Shaping a minibinder against holo-ACP synthase

The starting design is an 89-residue minibinder with no reliably predicted position on its target, holo-ACP synthase from Bacillota. All structures and binding outcomes here are computed rather than measured.

Target sequence: MILGIGTDLVELKRIVQVGEDALASKILTFSERAIYEKKKKKSEFLGGRFAAKEAISKAFGTGIGRFIAFQDIEILPNELGQPVVSIASIVWEKTERKPATIHLTITHSHEYAVAFAILEQRVWNE

Starting design: MEETYELEAEAEIEKDGDEKYVYIRFTLRGDDGEEWEEFARAPADAMNKELLKKIVYLGERALSSVGPVVAKFSVEELFRQVLELLEAQ

The two are predicted to dock like this:
């Protein structure tokens, strides 16, 4: 059962204009920051994470704010390099939801990062 | 058990201050008639066919994780809507 969808698009030049390290400090978790520090294309990584976290917050129906902060969302690569989303437990409490599945896709070009997120509650039989 | 979803998309133009933005409004409809709506936006001079293809493709890929999705539009028709909106300005 789909509970919500969200999408977001970010201009990478805006990431550079705001300041990459300043934005990283605002939006990345400790583990994500470790990955960011090793990236050659920092703006693409940051843009992707920014767009992804905005999209996820839209799928919750709240946007980033008092219910969900950037730091409440963690996106780390699995062994195949695919993004895996973790949500801080407090978010489920604040939004009065059972923990649910987040499906996330991210892509970028030289100019934009785009993300699409789906919040899905799986039924008990699977 | 397996739900089928319909995905619709429409283009809109809105001003935000002195800038014009193209919004793509996605509407997802489930078998039970429940609907979800979301927007993607870009500056009007940046919304080309290639960017539009990426936005649509990402949406379809993400949705395929939850069940069969039928798009009720083509990228070509959606881009034609964008061009018509820009020409009307």
């Amino acid at each position: 059962m789909i509970l919500g969808i969200g999408t977001d698009l970010v201009e990478l030049k805006r990431i550079v204009q705001v300041g990459e390290d300043a934005l990283a400090s605002k939006i990345l978790t400790f583990s994500e920051r470790a990955i960011y520090e090793k990236k050659k294309k920092k703006s693409e990584f940051l843009g992707g994470r920014f767009a992804a976290k905005e999209a996820i917050s839209k799928a919750f129906g709240t946007g980033i704010g008092r219910f969900i902060a950037f730091q409440d969302i963690e996106i780390l690569p699995n062994e195949l390099g695919q993004p895996v989303v973790s949500i801080a437990s407090i978010v489920w409490e604040k939004t009065e939801r059972k923990p649910a599945t987040i499906h996330l896709t991210i892509t970028h070009s030289h100019e934009y990062a785009v993300a699409f997120a789906i919040l899905e509650q799986r039924v008990w039989n699977e | 058990m397996e739900e089928t979803y319909e995905l619709e998309a429409e283009a809109e133009i809105e001003k935000d201050g002195d800038e014009k933005y193209v919004y793509i409004r996605f509407t997802l409809r489930g078998d039970d008639g429940e609907e979800w709506e979301e927007f993607a936006r870009a500056p009007a001079d940046a919304m080309n066919k290639e960017l539009l293809k990426k936005i649509v493709y990402l949406g379809e890929r993400a949705l395929s994780s939850v069940g069969p999705v039928v798009a009720k539009f083509s990228v070509e028709e959606l881009f034609r809507q964008v061009l018509e909106l820009l020409e009307a300005q």

Each design is made from, and compared with, the best one so far, called the template. Substitutions are always in the binder, and target residues are identified as such.

Problem: Is the binder predicted to bind better or worse after L58→F and A62→D, both in its first helix?

Solution: Worse, apparently. The pair adds bulk and a negative charge, but neither this design nor the starting one docks convincingly, so contacts cannot explain the result or separate the two substitutions. The template stays.

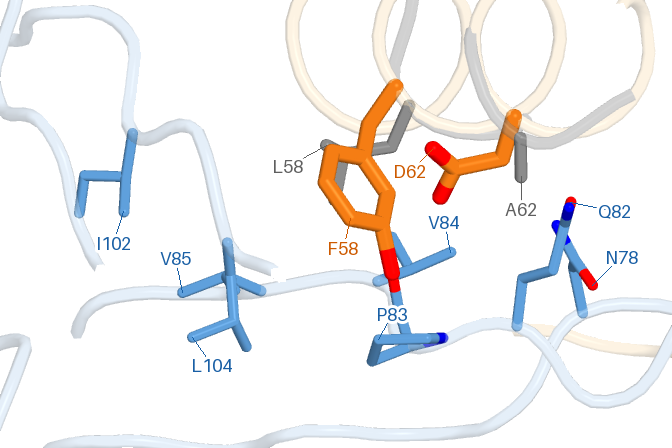
L58→F and A62→D near target N78, Q82, P83, V84, V85, I102 and L104, with the old binder laid onto the new pose, old side chains gray, new ones orange and target residues blue. Throughout, dashed lines are the polar contacts of just the one model drawn; only those that persist from model to model count as bonds in the text.

Problem: Assuming the W36→Y design, altered in the third strand, were built, would it be expected to beat the template at binding?

Solution: Most likely, yes. The binder now has a credible placement, with Y36 lying against target I2, L3 and I5. The smaller aromatic ring may fit this hydrophobic stretch more easily, though there is no reliable tryptophan pose for comparison. Y36 is carried forward.

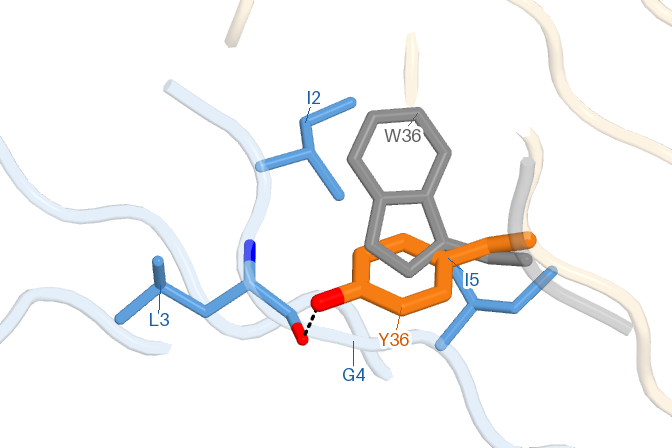
W36→Y with target I2, L3, G4 and I5.

Problem: Is predicted binding enhanced by L58→A in the first helix?

Solution: Yes, greatly enhanced. Leucine touches target T105, T107, V114 and A115, whereas alanine keeps only T105. Elsewhere, however, binder E38 gains target T7, and binder K54 gains target H108 and S109. The leucine may prop the helix away from the target's strands, so that trimming it lets other residues settle in. A58 joins the template.

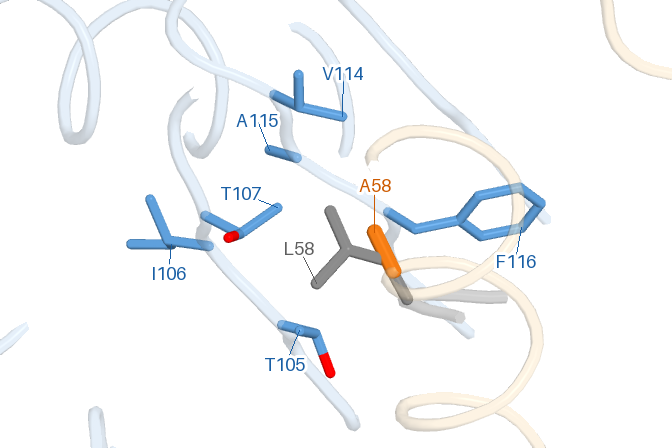
L58→A with target T105, I106, T107, V114, A115 and F116.

Problem: For Y57→L, also in the first helix, indicate the direction of any change in predicted binding.

Solution: Downward: binding deteriorates. Tyrosine rests on target T107, while leucine finds no lasting partner. Binder I55 picks up target V114, but this apparently does not replace the reach and broad face of the ring. The template keeps Y57.

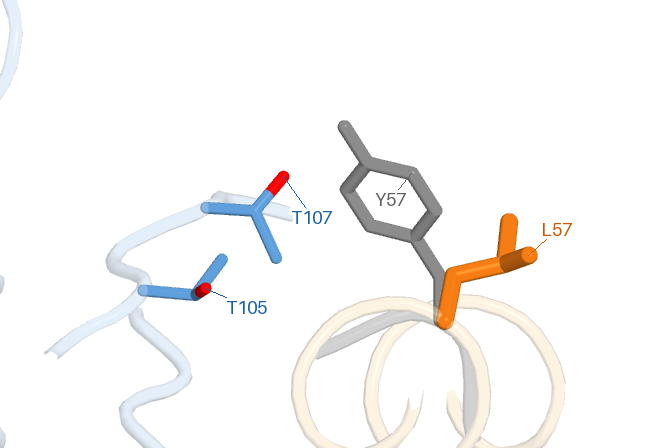
Y57→L with target T105 and T107.

Problem: Should the binder be expected to bind better or worse after A40→G in the third strand?

Solution: Worse. Alanine sits against target L9, but glycine only grazes target T7 and L9, and a new contact between binder A42 and target Y112 does not compensate. Removing the side chain probably costs packing and makes the strand more flexible. A40 stays.

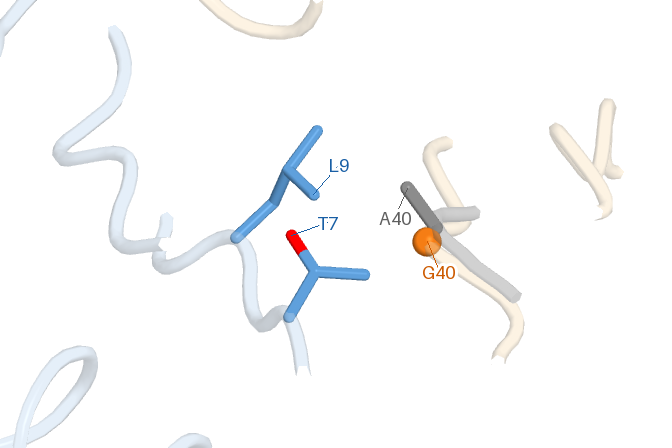
A40→G with target T7 and L9.

Problem: Would a design with E37→R in the third strand and G59→A in the first helix be predicted to outbind the template?

Solution: Most likely, yes. Position 37 only brushes target I5 with either charge. Position 59 goes from skimming target F116 to nestling against it, and binder E50 gains target H110. A methyl group that meets an aromatic ring and steadies the helix is a plausible cause, but neither substitution is tested alone. Both are carried forward.

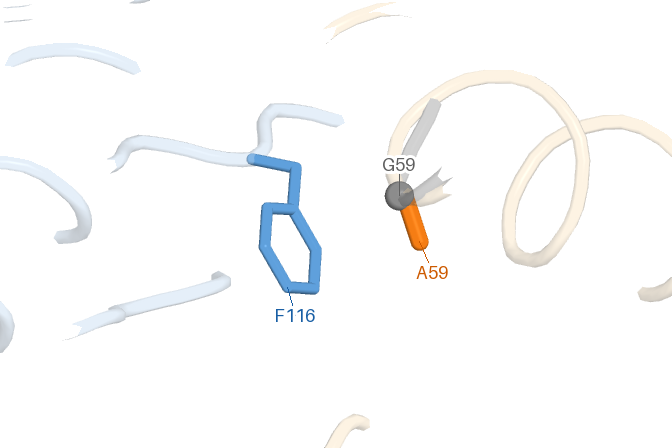
G59→A with target F116.

Problem: Is modelled binding enhanced by Y5→D in the first strand together with R41→N in the third?

Solution: No, essentially unaltered. Tyrosine leans on target I2, which aspartate hardly reaches, and position 41 stays at the fringe of target L9. Binder L51 gains target L9, while binder Y36 loses target I5 and binder E38 loses target T7. These shifts may offset each other or simply matter little. The template stays.

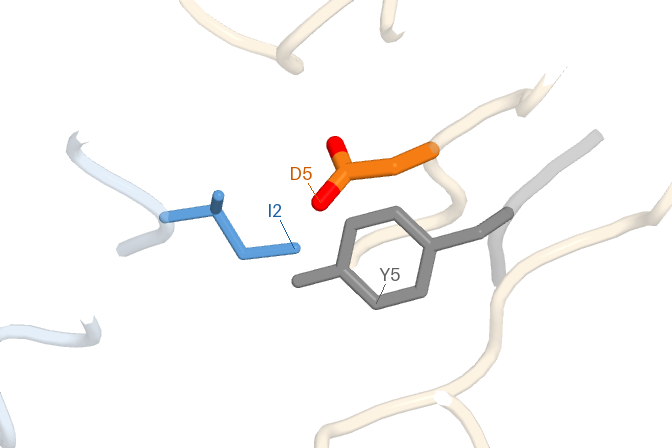
Y5→D with target I2.

Problem: For A62→S in the first helix, which way, if any, does predicted binding move?

Solution: Sharply downward. A62 packs against target F116 and I118 and makes a backbone hydrogen bond to target T105. With serine, the binder no longer has a dependable pose. A hydroxyl is probably costly to bury in this snug, hydrophobic spot, and serine also favors a helix less than alanine does. A62 stays.

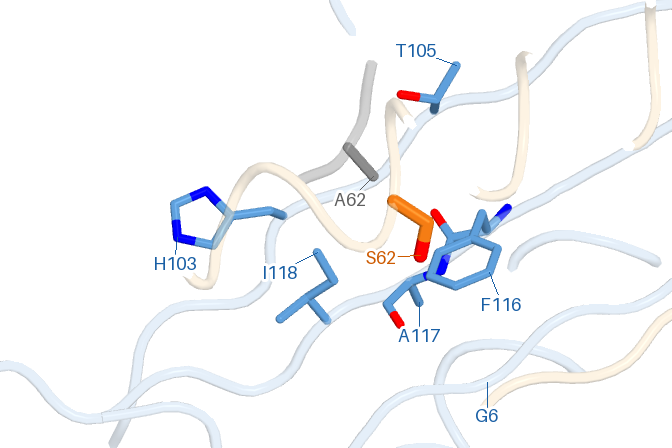
A62→S, laid onto the template's pose, with target G6, H103, T105, F116, A117 and I118.

Problem: Is the binder predicted to bind better or worse after E38→A in the third strand?

Solution: Better. Both residues lie against target I5, G6 and T7, and binder Y36 loses its contact with target G4, so the contacts alone do not explain the gain. Alanine may cover the same uncharged patch without the cost of stripping water from a carboxylate. A38 joins the template.

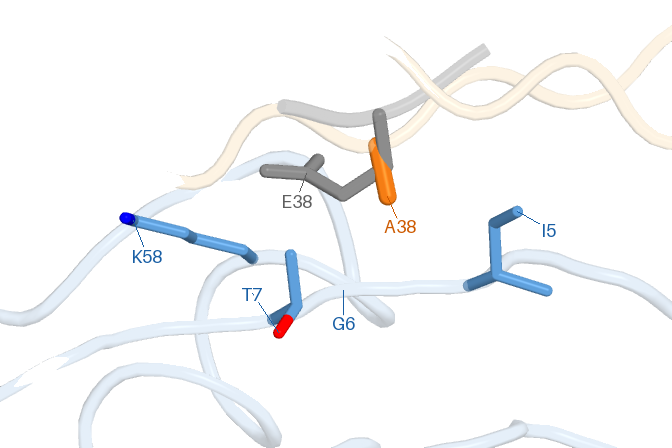
E38→A with target I5, G6, T7 and K58.

Problem: Assuming the A40→S design were built, would it be expected to bind more tightly than the template?

Solution: Probably not; they would be even. Serine keeps alanine's contact with target L9 and adds target T7 and D8, to no clear benefit. Taken with the glycine result, this suggests that the site wants a small side chain but accepts a polar one. The template keeps A40.

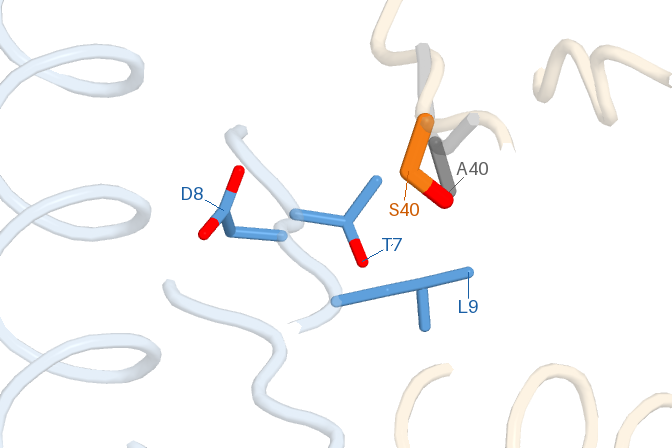
A40→S with target T7, D8 and L9.

Problem: Is computed binding enhanced by A58→G in the first helix?

Solution: No, greatly diminished. Alanine's packing on target T105 gives way to a backbone hydrogen bond with that residue. Three other contacts vanish: binder A40 with target L9, binder A42 with target Y112, and binder E50 with target S109. Leucine seems too large here, while glycine probably leaves a gap and loosens the helix. A58 stays.

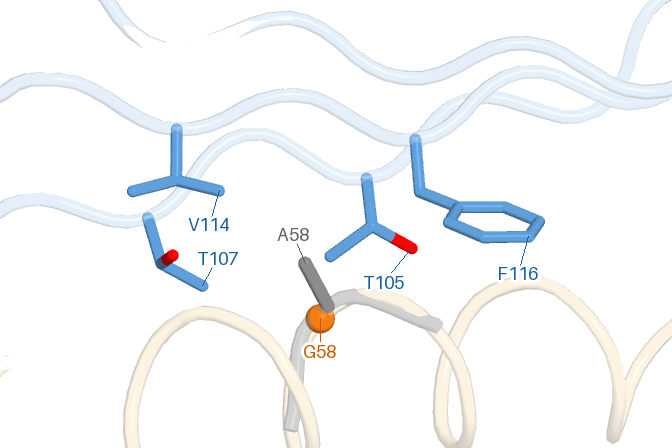
A58→G with target T105, T107, V114 and F116.

Problem: For I55→L in the first helix, indicate the direction of any change in predicted binding.

Solution: Steeply downward. Isoleucine packs against target L9, and with leucine the binder cannot be placed with confidence. The two side chains are equally large and similarly hydrophobic, so the position of the branch probably matters, either against the target or within the binder's own fold. I55 stays.

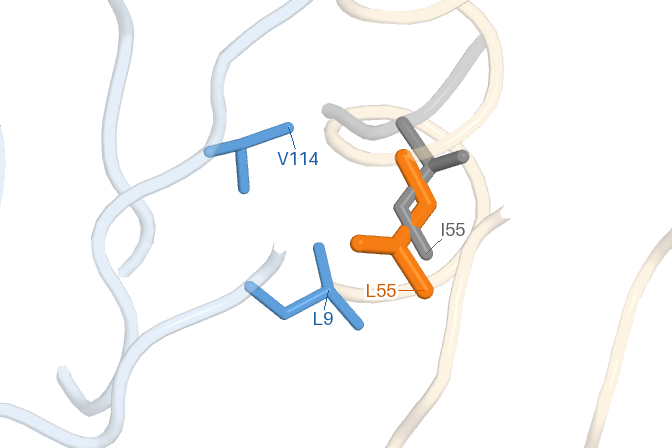
I55→L, laid onto the template's pose, with target L9 and V114.

Problem: Should binding be expected to get better or worse after Y5→K in the first strand combined with A58→G in the first helix?

Solution: Much worse, apparently. In the template, Y5 meets target I2 and A58 meets target T105; this design has no trustworthy pose. A58→G already causes a large drop alone and could account for this one, leaving the lysine's share uncertain. Neither is kept.

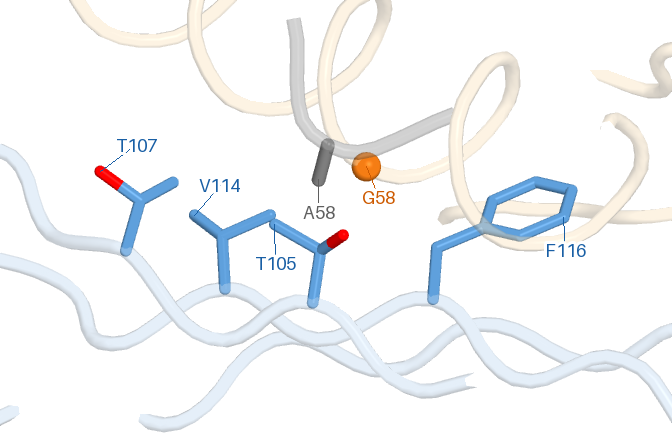
A58→G in the design that also carries Y5→K, laid onto the template's pose, with target T105, T107, V114 and F116.

Problem: If the R41→Q design, altered in the third strand, were built, would it be predicted to outbind the template?

Solution: Probably not; they would be about level. Arginine and glutamine both make only glancing contact with target L9. As with the asparagine tried earlier, the positive charge seems dispensable at this peripheral position. The template keeps R41.

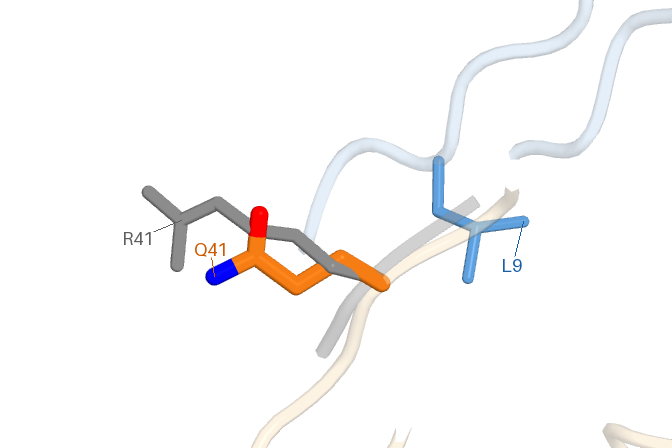
R41→Q with target L9.

Problem: Is predicted binding enhanced by R61→M in the first helix?

Solution: No, severely diminished. Arginine lies against target T105, and with methionine the docking becomes uncertain. Methionine offers a long flexible chain but no charged, hydrogen-bonding tip, so that tip may matter, although the packing contact alone does not show why. R61 stays.

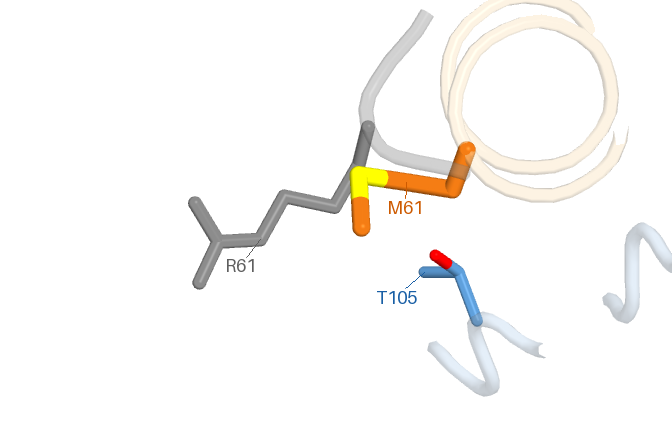
R61→M, laid onto the template's pose, with target T105.

Problem: For F39→L in the third strand, which way, if any, does modelled binding move?

Solution: There is no directional change. Either side chain scarcely reaches target T7 and K58, and binder Y36 regains target G4 without noticeable benefit. Position 39 appears to contribute little to the interface, and either hydrophobic residue serves. The template keeps F39.

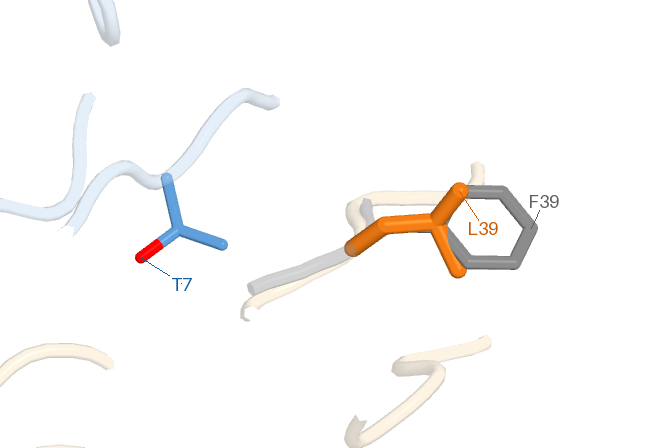
F39→L with target T7.

The best design overall is the template formed when E38→A joins W36→Y, L58→A, E37→R and G59→A. It has a confidently modelled interface and is predicted to bind far better than the starting design.

Final design: MEETYELEAEAEIEKDGDEKYVYIRFTLRGDDGEEYRAFARAPADAMNKELLKKIVYAAERALSSVGPVVAKFSVEELFRQVLELLEAQ

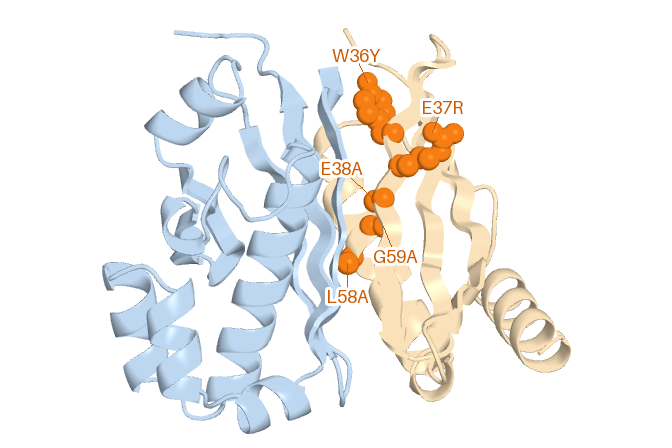
The whole final complex, with the target pale blue, the binder pale orange and side chains that differ from the start as orange spheres.

For this target, the predictions favor a binder that lays a helix and a strand closely against a largely uncharged sheet. On the helix, they favor alanine at 58 against target T105, at 62 against target F116 and I118, and probably at 59 against target F116. Around these they favor isoleucine at 55 for target L9, tyrosine at 57 for target T107, and arginine at 61 for target T105. Binder E50 hydrogen-bonds to target H110, K54 lies along target T107 to S109, and V66 meets target H103, I118 and E120, though none of these is tested by substitution.

On the strand, the predictions favor tyrosine at 36, which in the final model covers target I2, L3 and I5 and hydrogen-bonds to the backbone of I2. They also favor alanine at 38 over target I5 to T7, and alanine or serine at 40 against target L9. Positions 39 and 41 tolerate the changes tried.

The models argue against leucine at 58, glycine at 40 or 58, glutamate at 38 and serine at 62. They also disfavor I55→L, Y57→L and R61→M, however mild these look. Close fit appears to count for more here than side-chain size or a longer list of contacts.